Editing a minibinder against a peptidase M15C domain

The target is a peptidase M15C domain-containing protein from Candidatus Levybacteria bacterium RBG_16_35_11, possibly just one domain of it. The site is a helix near its N-terminus, together with neighbouring strands and loops. A 92-residue minibinder meets this surface mainly through its first and third helices.

Target sequence: MRLGEKQELFAQLYAEHIIWLHTCGYEVRLGDVFAREGHREGSNHYIKLAGDINLFKNGEYITTTMGHRESGEKWESRHELCRWGGNWDKDDHPGEPGEDDGNHYSLLHNGRM

Starting binder: GKVSIRPLIEAFTITVQLLLSRLEEEDDEISKKDREEFKKLAEKTLKKFEEFAKKHENKGLSKKDLEELLKMVSEFISTFKRLKRKADKKKG

Folding the sequences together gives this model.
Amino acid sequence: MRLGEKQELFAQLYAEHIIWLHTCGYEVRLGDVFAREGHREGSNHYIKLAGDINLFKNGEYITTTMGHRESGEKWESRHELCRWGGNWDKDDHPGEPGEDDGNHYSLLHNGRM
Amino acid sequence: GKVSIRPLIEAFTITVQLLLSRLEEEDDEISKKDREEFKKLAEKTLKKFEEFAKKHENKGLSKKDLEELLKMVSEFISTFKRLKRKADKKKG
């Protein structure tokens, strides 16, 4: 799949995911999507393949990667390219060191997430 | 819990902007006419989002309201995909 096709897919899945989250009782605030800086080198935010989602439930901000688990697992299920920052290696141990970016939702592109 | 409309509108605005940016960046074979028609549809869609936001200002959103929003976004995305298929068919 070409980069442009992945960008189109991300736009679709990101919008659908945000609506789904509201149907599950979450409230959403968007983080960076069209970033030009403020992320690590090679970040998929710089190529329109990643977006941050801040979740609230019952008026409370969800501050933990595990609090995002329902959302992250749903995101991973939407497409084989979907990656969630709480489970980068998809080993079912969310929140381990190196997997503590639970608000990060992206598509895989050339080994980058 | 009352669902705020503005973050949803922002999310869908991002979707529209990402798809518009695709028309400007790539070696796409979408015609200039189709690109312009899609830009007009994007403007119309964003206007519908704003009208929807004003209608629900200071109100909660029902599940049906959320489904209506998703439908507007899905129709916009479908139009983009149709234009891409049209361009691919013309190429091949």
């Amino acid at each position: 799949m070409r980069l442009g096709e992945k960008q189109e897919l991300f736009a679709q899945l990101y919008a659908e995911h945000i609506i789904w989250l509201h149907t599950c009782g979450y409230e959403v605030r968007l983080g960076d999507v069209f970033a030009r800086e403020g992320h690590r080198e090679g970040s998929n935010h710089y190529i329109k393949l990643a977006g941050d989602i801040n979740l609230f439930k019952n008026g409370e901000y969800i501050t933990t990667t595990m609090g995002h688990r329902e959302s992250g697992e749903k995101w991973e299920s939407r497409h084989e390219l979907c990656r969630w920052g709480g489970n980068w290696d998809k080993d079912d141990h969310p929140g381990e060191p190196g997997e503590d970016d639970g608000n990060h939702y992206s598509l895989l592109h050339n080994g980058r997430m | 819990g009352k669902v705020s409309i503005r973050p949803l509108i922002e999310a869908f605005t991002i979707t529209v902007q990402l798809l518009l940016s695709r028309l400007e960046e790539e070696d796409d074979e979408i015609s200039k006419k189709d690109r312009e028609e899609f830009k007009k549809l994007a403007e119309k869609t964003l206007k519908k989002f704003e009208e929807f936001a004003k209608k629900h200002e200071n109100k909660g959103l029902s599940k049906k309201d959320l489904e209506e929003l998703l439908k507007m976004v899905s129709e916009f995305i479908s139009t983009f995909k149709r234009l891409k298929r049209k361009a691919d068919k013309k190429k091949g």

All structures and binding outcomes here come from computation, not measurement. Every edit is to the binder, and each design is compared with the parent sequence, meaning the best one so far.

1. Is the P7L+F80M design a stronger binder, given that Pro7 rests against the target's Arg29 and Phe80 against its Glu8? No, it is predicted to be far weaker. The binder can no longer be placed reliably, so there are no new contacts to explain the loss. Either the rigid proline or the aromatic ring may matter.

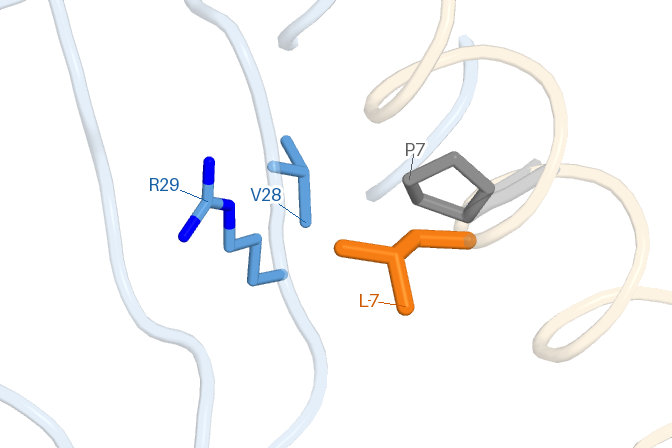
P7L beside target Val28 and Arg29, with the old side chain gray, the new one orange and target residues blue. In every panel, a dashed line is a polar contact in that particular model; the text follows the consensus of the predictions, so the two can differ.

2. Is binding lower or higher after S4D+T15V, where Ser4 has no lasting target contact and Thr15 touches target Ala11 and Ala15, hydrogen bonding to the former's backbone? Higher, by prediction, and both edits enter the parent sequence. Binder Asp4 stays free, while Val15 only grazes target Ala11 and Tyr14. Elsewhere, binder Phe12 gains target Ile18 and binder Leu66 gains target Ile19, though other contacts go. Valine may suit this nonpolar patch, but its share cannot be separated from the aspartate's.

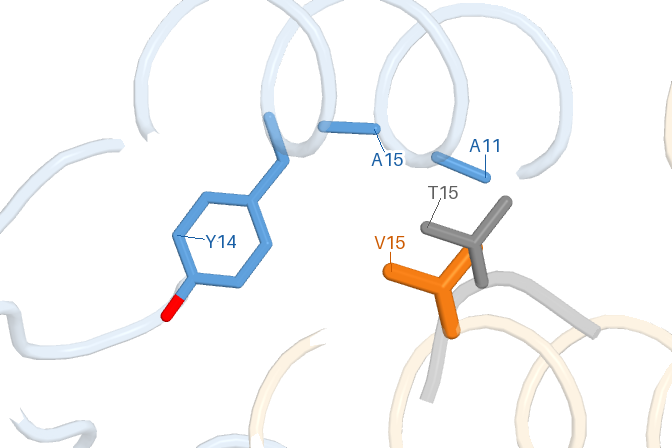
T15V with target Ala11, Tyr14 and Ala15.

3. How does I14M+K81Y affect binding, when Ile14 lies against target Leu30, Val33 and Phe34, and Lys81 just brushes target Glu8? Predicted binding is impaired, and the parent sequence stands. The methionine keeps target Val33 and Phe34 but misses Leu30, and the tyrosine hydrogen bonds to the backbone of target Glu8. Binder Glu25 also loses its salt bridge to target Lys48. Thinner packing or the lost positive charge could be responsible.

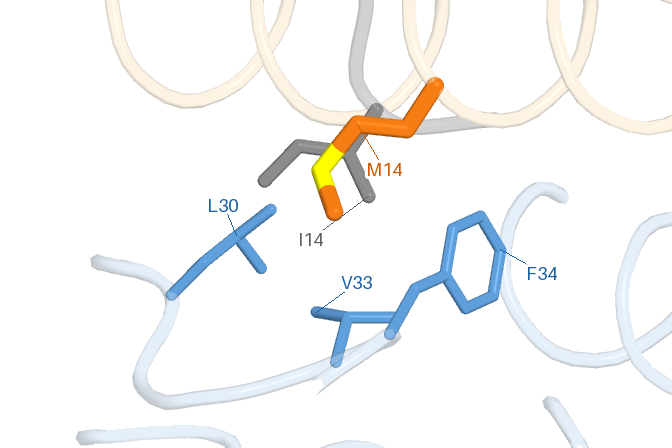
I14M with target Leu30, Val33 and Phe34.

4. What's the likely effect of L18G+L66F, with Leu18 sitting among target Ala11, Phe34 and Lys48, and Leu66 against target Ile19 and His22? Likely a large loss in predicted binding, and neither edit is kept. No dependable bound arrangement emerges. Glycine removes a packing side chain and tends to loosen helices, which makes it a plausible cause, though the phenylalanine may contribute.

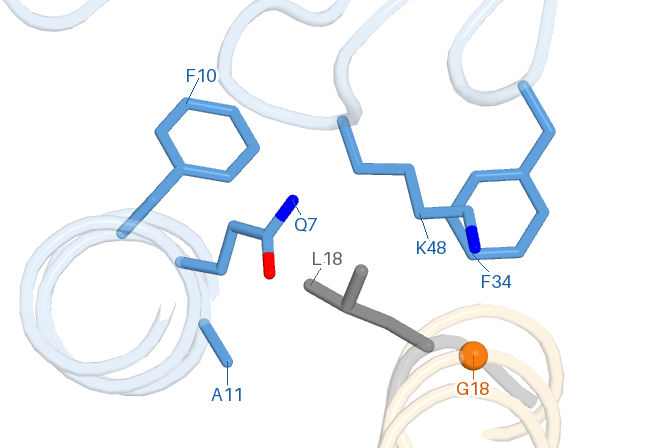
L18G laid onto the parent sequence's pose, near target Gln7, Phe10, Ala11, Phe34 and Lys48.

5. Does L18I+I77L make a stronger binder, when Leu18 touches target Ala11, Phe34 and Lys48, and Ile77 touches target Ala11 and Gln12? No, it is modelled as weaker and is set aside. Of those partners, the new isoleucine retains only Ala11 and the new leucine only Gln12. Both swaps preserve size and hydrophobicity, so shape probably matters: branching nearer the backbone may leave binder position 18 short of the target's loops.

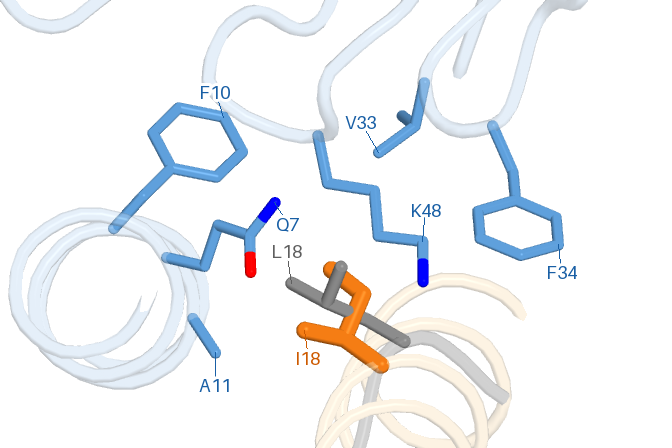
L18I with target residues including Ala11, Phe34 and Lys48.

6. Does binding fall or rise after F12W+R22K, where Phe12 covers target Ala15, Ile18 and Ile19, and Arg22 hydrogen bonds to the target's Gly4 backbone and Gln7 while forming a salt bridge with its Glu8? It is predicted to fall sharply, so the parent sequence stays. The modelled placement is too uncertain to give contacts. Lysine keeps the charge but lacks arginine's spread of hydrogen bond donors, and tryptophan may crowd the target helix. Either could account for the loss.

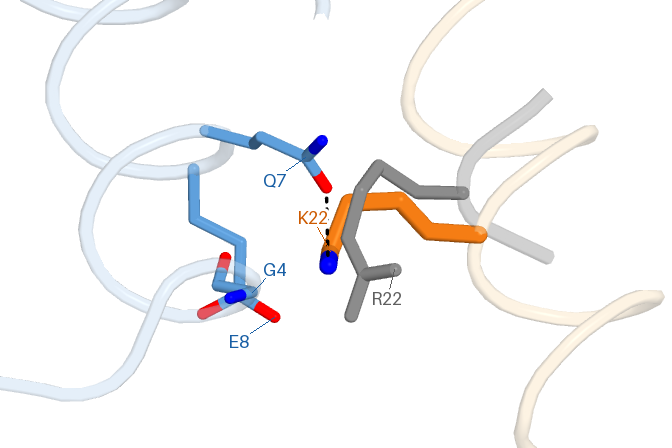
R22K with target Gly4, Gln7 and Glu8.

7. What is the binding outcome of L8I+A11N, given that Leu8 contacts target Ile19, and the binder's Ala11 contacts target Ile18 and Leu30? Predicted binding is about unchanged, and the edits are not adopted. The isoleucine meets target His22 instead. The asparagine keeps alanine's partners and adds hydrogen bonds to the backbone of target Val28 and Leu30. Those bonds may only repay the cost of stripping water from a polar group.

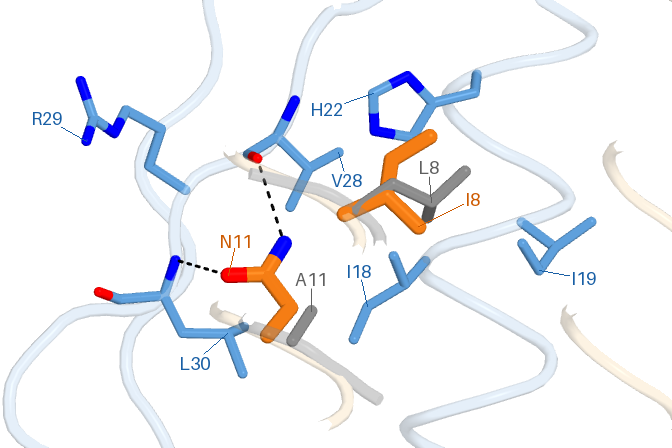
A11N and L8I with target Ile18, Ile19, His22, Val28, Arg29 and Leu30.

8. What is V3M+L70Q likely to do, when Val3 skims target His22 and Glu27, and Leu70 lies across target Ala15, Glu16 and Ile19? A loss in binding is expected, and the design is dropped. The methionine finds no lasting partner, and the glutamine holds only target Ile19. Binder Ser21 and Ser74 also lose hydrogen bonds to the target. The cost may come from this wider loosening more than from polarity at position 70.

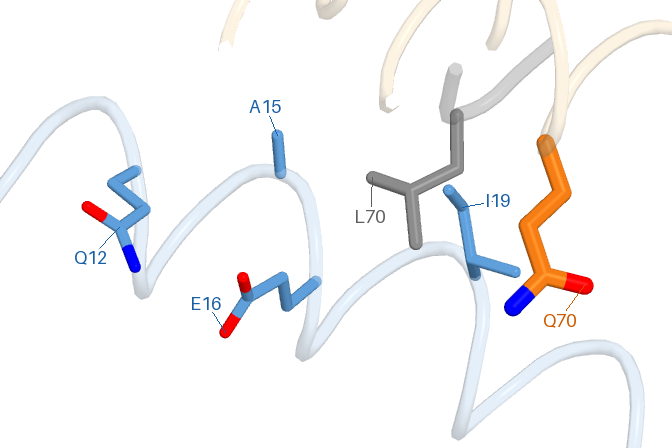
L70Q with target Gln12, Ala15, Glu16 and Ile19.

9. Is the I14F+S74R design a stronger binder, where Ile14 touches target Leu30, Val33 and Phe34, and Ser74 hydrogen bonds to target Gln12? Yes, far stronger by prediction, and it becomes the parent sequence. The phenylalanine reaches target Phe10, Ala11, Val33, Phe34 and Lys48, and the arginine forms a salt bridge with target Glu16. The binder shifts, its Pro7 moving from target Arg29 to Val28. A better-filled hydrophobic patch and a new charge pair probably both help, though neither is tested alone.

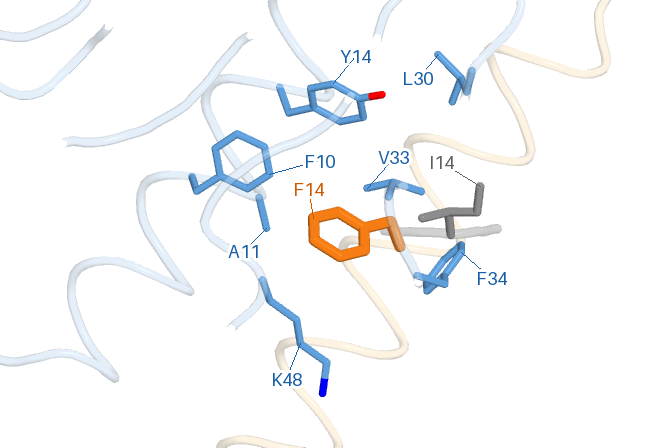
I14F among target Phe10, Ala11, Tyr14, Leu30, Val33, Phe34 and Lys48.

10. Is binding lower or higher after V3I+K81E, with Val3 scarcely reaching target His22 and Lys81 hydrogen bonding to target Gln12? Much lower, as computed, so both edits are discarded. The isoleucine remains marginal, the glutamate only brushes target Gln12, and binder Phe14 loses target Phe10. Charge reversal is the likelier cause, since it gives up a hydrogen bond and sets an acid facing a target helix that carries Glu8 and Glu16.

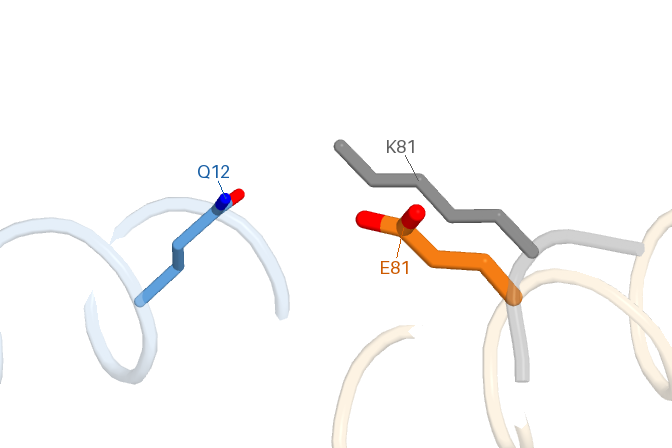
K81E with target Gln12.

11. How does binding fare with E43K+I77A, when Glu43 on the binder's second helix has no regular target contact and Ile77 leans on target Gln12? Predicted binding improves, and both edits join the parent sequence. The lysine also lacks a partner, and the alanine still meets target Gln12. The contacts do not explain the gain, as binder Phe14 and Leu70 actually lose some packing. A more positive binder might suit this acidic site.

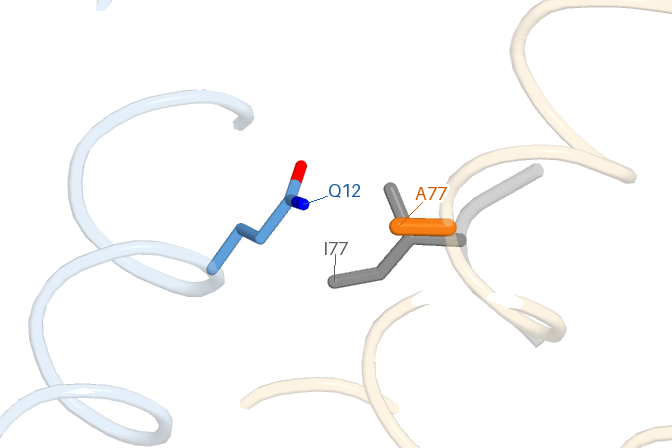
I77A with target Gln12.

12. What's the likely effect of L19N+L66Y, given that Leu19 rests on target Glu8, and Leu66 on target Ile19, His22 and Thr23? Likely no real change in predicted binding, and the parent sequence is retained. The asparagine keeps faint contact with target Glu8, while the tyrosine preserves the partners of the leucine it replaces. Binder position 66 apparently has room for a ring, which points further toward glycine as the problem in design 4.

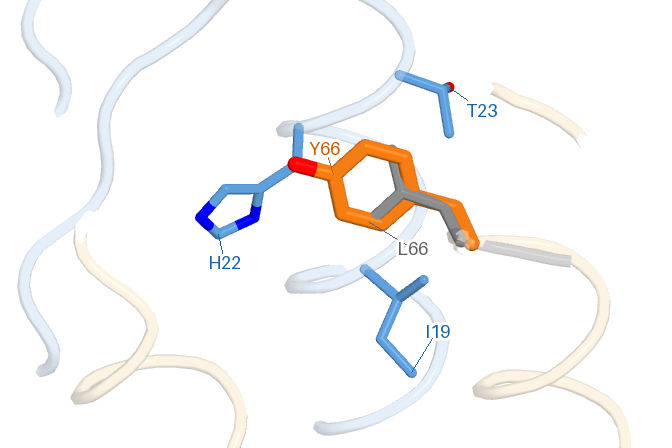
L66Y with target Ile19, His22 and Thr23.

13. Does R22Q+K63L give a stronger binder, where Arg22 hydrogen bonds to the target's Gly4 backbone and pairs with its Glu8, and Lys63 lightly touches target Thr23? No, the prediction is a much weaker one, and it is not kept. No trustworthy bound structure results. Glutamine is shorter and uncharged, so losing the salt bridge is a reasonable explanation, although the second edit cannot be ruled out.

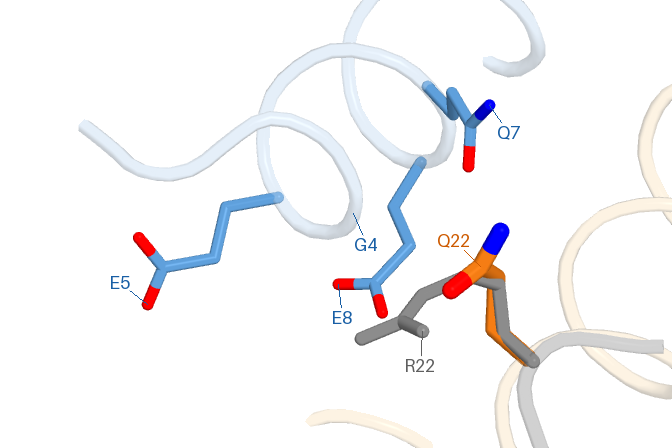
R22Q laid onto the parent sequence's pose, near target Gly4, Glu5, Gln7 and Glu8.

14. Does binding go down or up after Q17D+L70T, when Gln17 grazes target Phe34 and Leu70 now sits against target Glu16? Neither; it is computed to be essentially the same, and the parent sequence stays. The aspartate has no steady partner, and the threonine just reaches target Glu16 and Ile19. Both positions seem peripheral in this arrangement, so a large hydrophobic residue at binder position 70 appears dispensable.

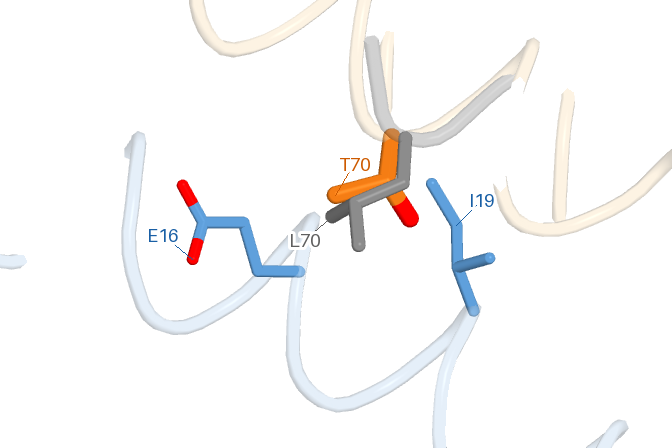
L70T with target Glu16 and Ile19.

15. What becomes of binding with V3I+R22S, given that Val3 now makes no lasting contact and Arg22 grips target Gly4 and Glu8? It is predicted to be severely impaired, and the edits are dropped. The isoleucine skims target His22 and Glu27. The serine touches target Gly4 and Gln7 without the hydrogen bond or salt bridge, and the binder shifts, its Phe14 leaving target Phe10. This suggests that the arginine helps position the whole first helix.

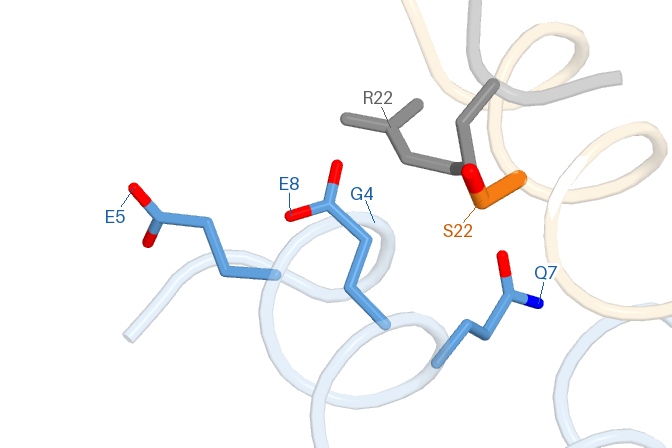
R22S with target Gly4, Glu5, Gln7 and Glu8.

16. What is R22S+E57R likely to do, with Arg22 bonded to target Gly4 and Glu8, and Glu57 lacking any steady target contact? A large loss in binding is expected, leaving the parent sequence in place. The serine touches only target Gly4, the new arginine finds no partner, and binder Phe14 again loses target Phe10. Since R22S fares badly beside different companion edits, it is probably the cause, and added positive charge elsewhere does not make up for it.

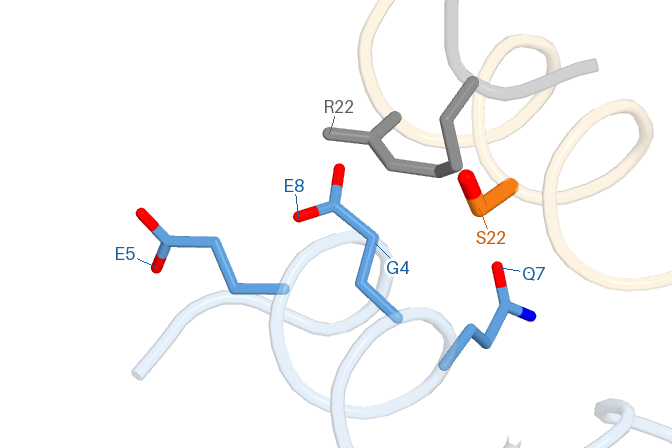
R22S beside target Gly4, Glu5, Gln7 and Glu8.

The best design overall is design 11, which carries S4D+I14F+T15V+E43K+S74R+I77A. It is predicted to bind far better than the starting binder, with a confidently modelled interface.

Final sequence: GKVDIRPLIEAFTFVVQLLLSRLEEEDDEISKKDREEFKKLAKKTLKKFEEFAKKHENKGLSKKDLEELLKMVREFASTFKRLKRKADKKKG

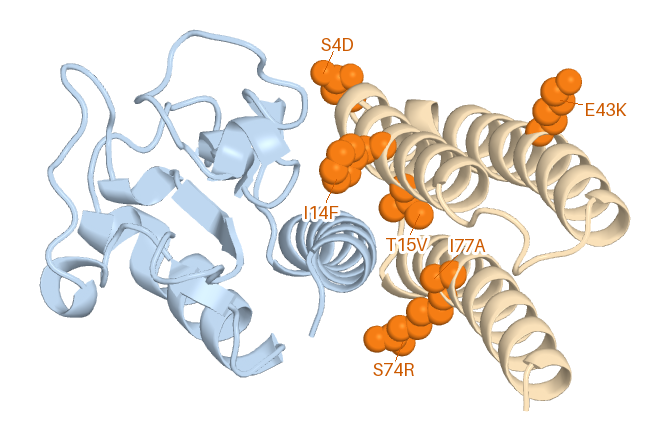
The whole final complex, with the target pale blue, the binder pale orange and side chains that differ from the start as orange spheres.

What does this target want from a binder? The predictions favor a hydrophobic face on the first helix, with an aromatic ring at position 14 against target Phe10, Ala11, Tyr14, Val33 and Phe34. Beside it sit binder Val15 and Leu18, the leucine spanning target Gln7, Glu8, Ala11 and Lys48. Binder Pro7, Leu8, Ala11 and Leu66 cover the other end of the site, around target Ile18, Ile19, His22 and Val28.

They also favor long, positive side chains along the target's acidic helix. The best supported is binder Arg22, which engages the target's Gly4 backbone and Glu8. On the third helix, Arg74 pairs with target Glu16, Lys81 hydrogen bonds to target Gln12, and Lys84 pairs with target Glu8, while alanine suffices at position 77.

The predictions argue against replacing binder Arg22, even with lysine, against glycine or isoleucine at position 18, and against an acid at 81. Binder positions 8, 11, 17, 19, 66 and 70 each tolerate at least one alternative, without evident gain. Because every design changes two residues, these preferences for single positions remain inferences.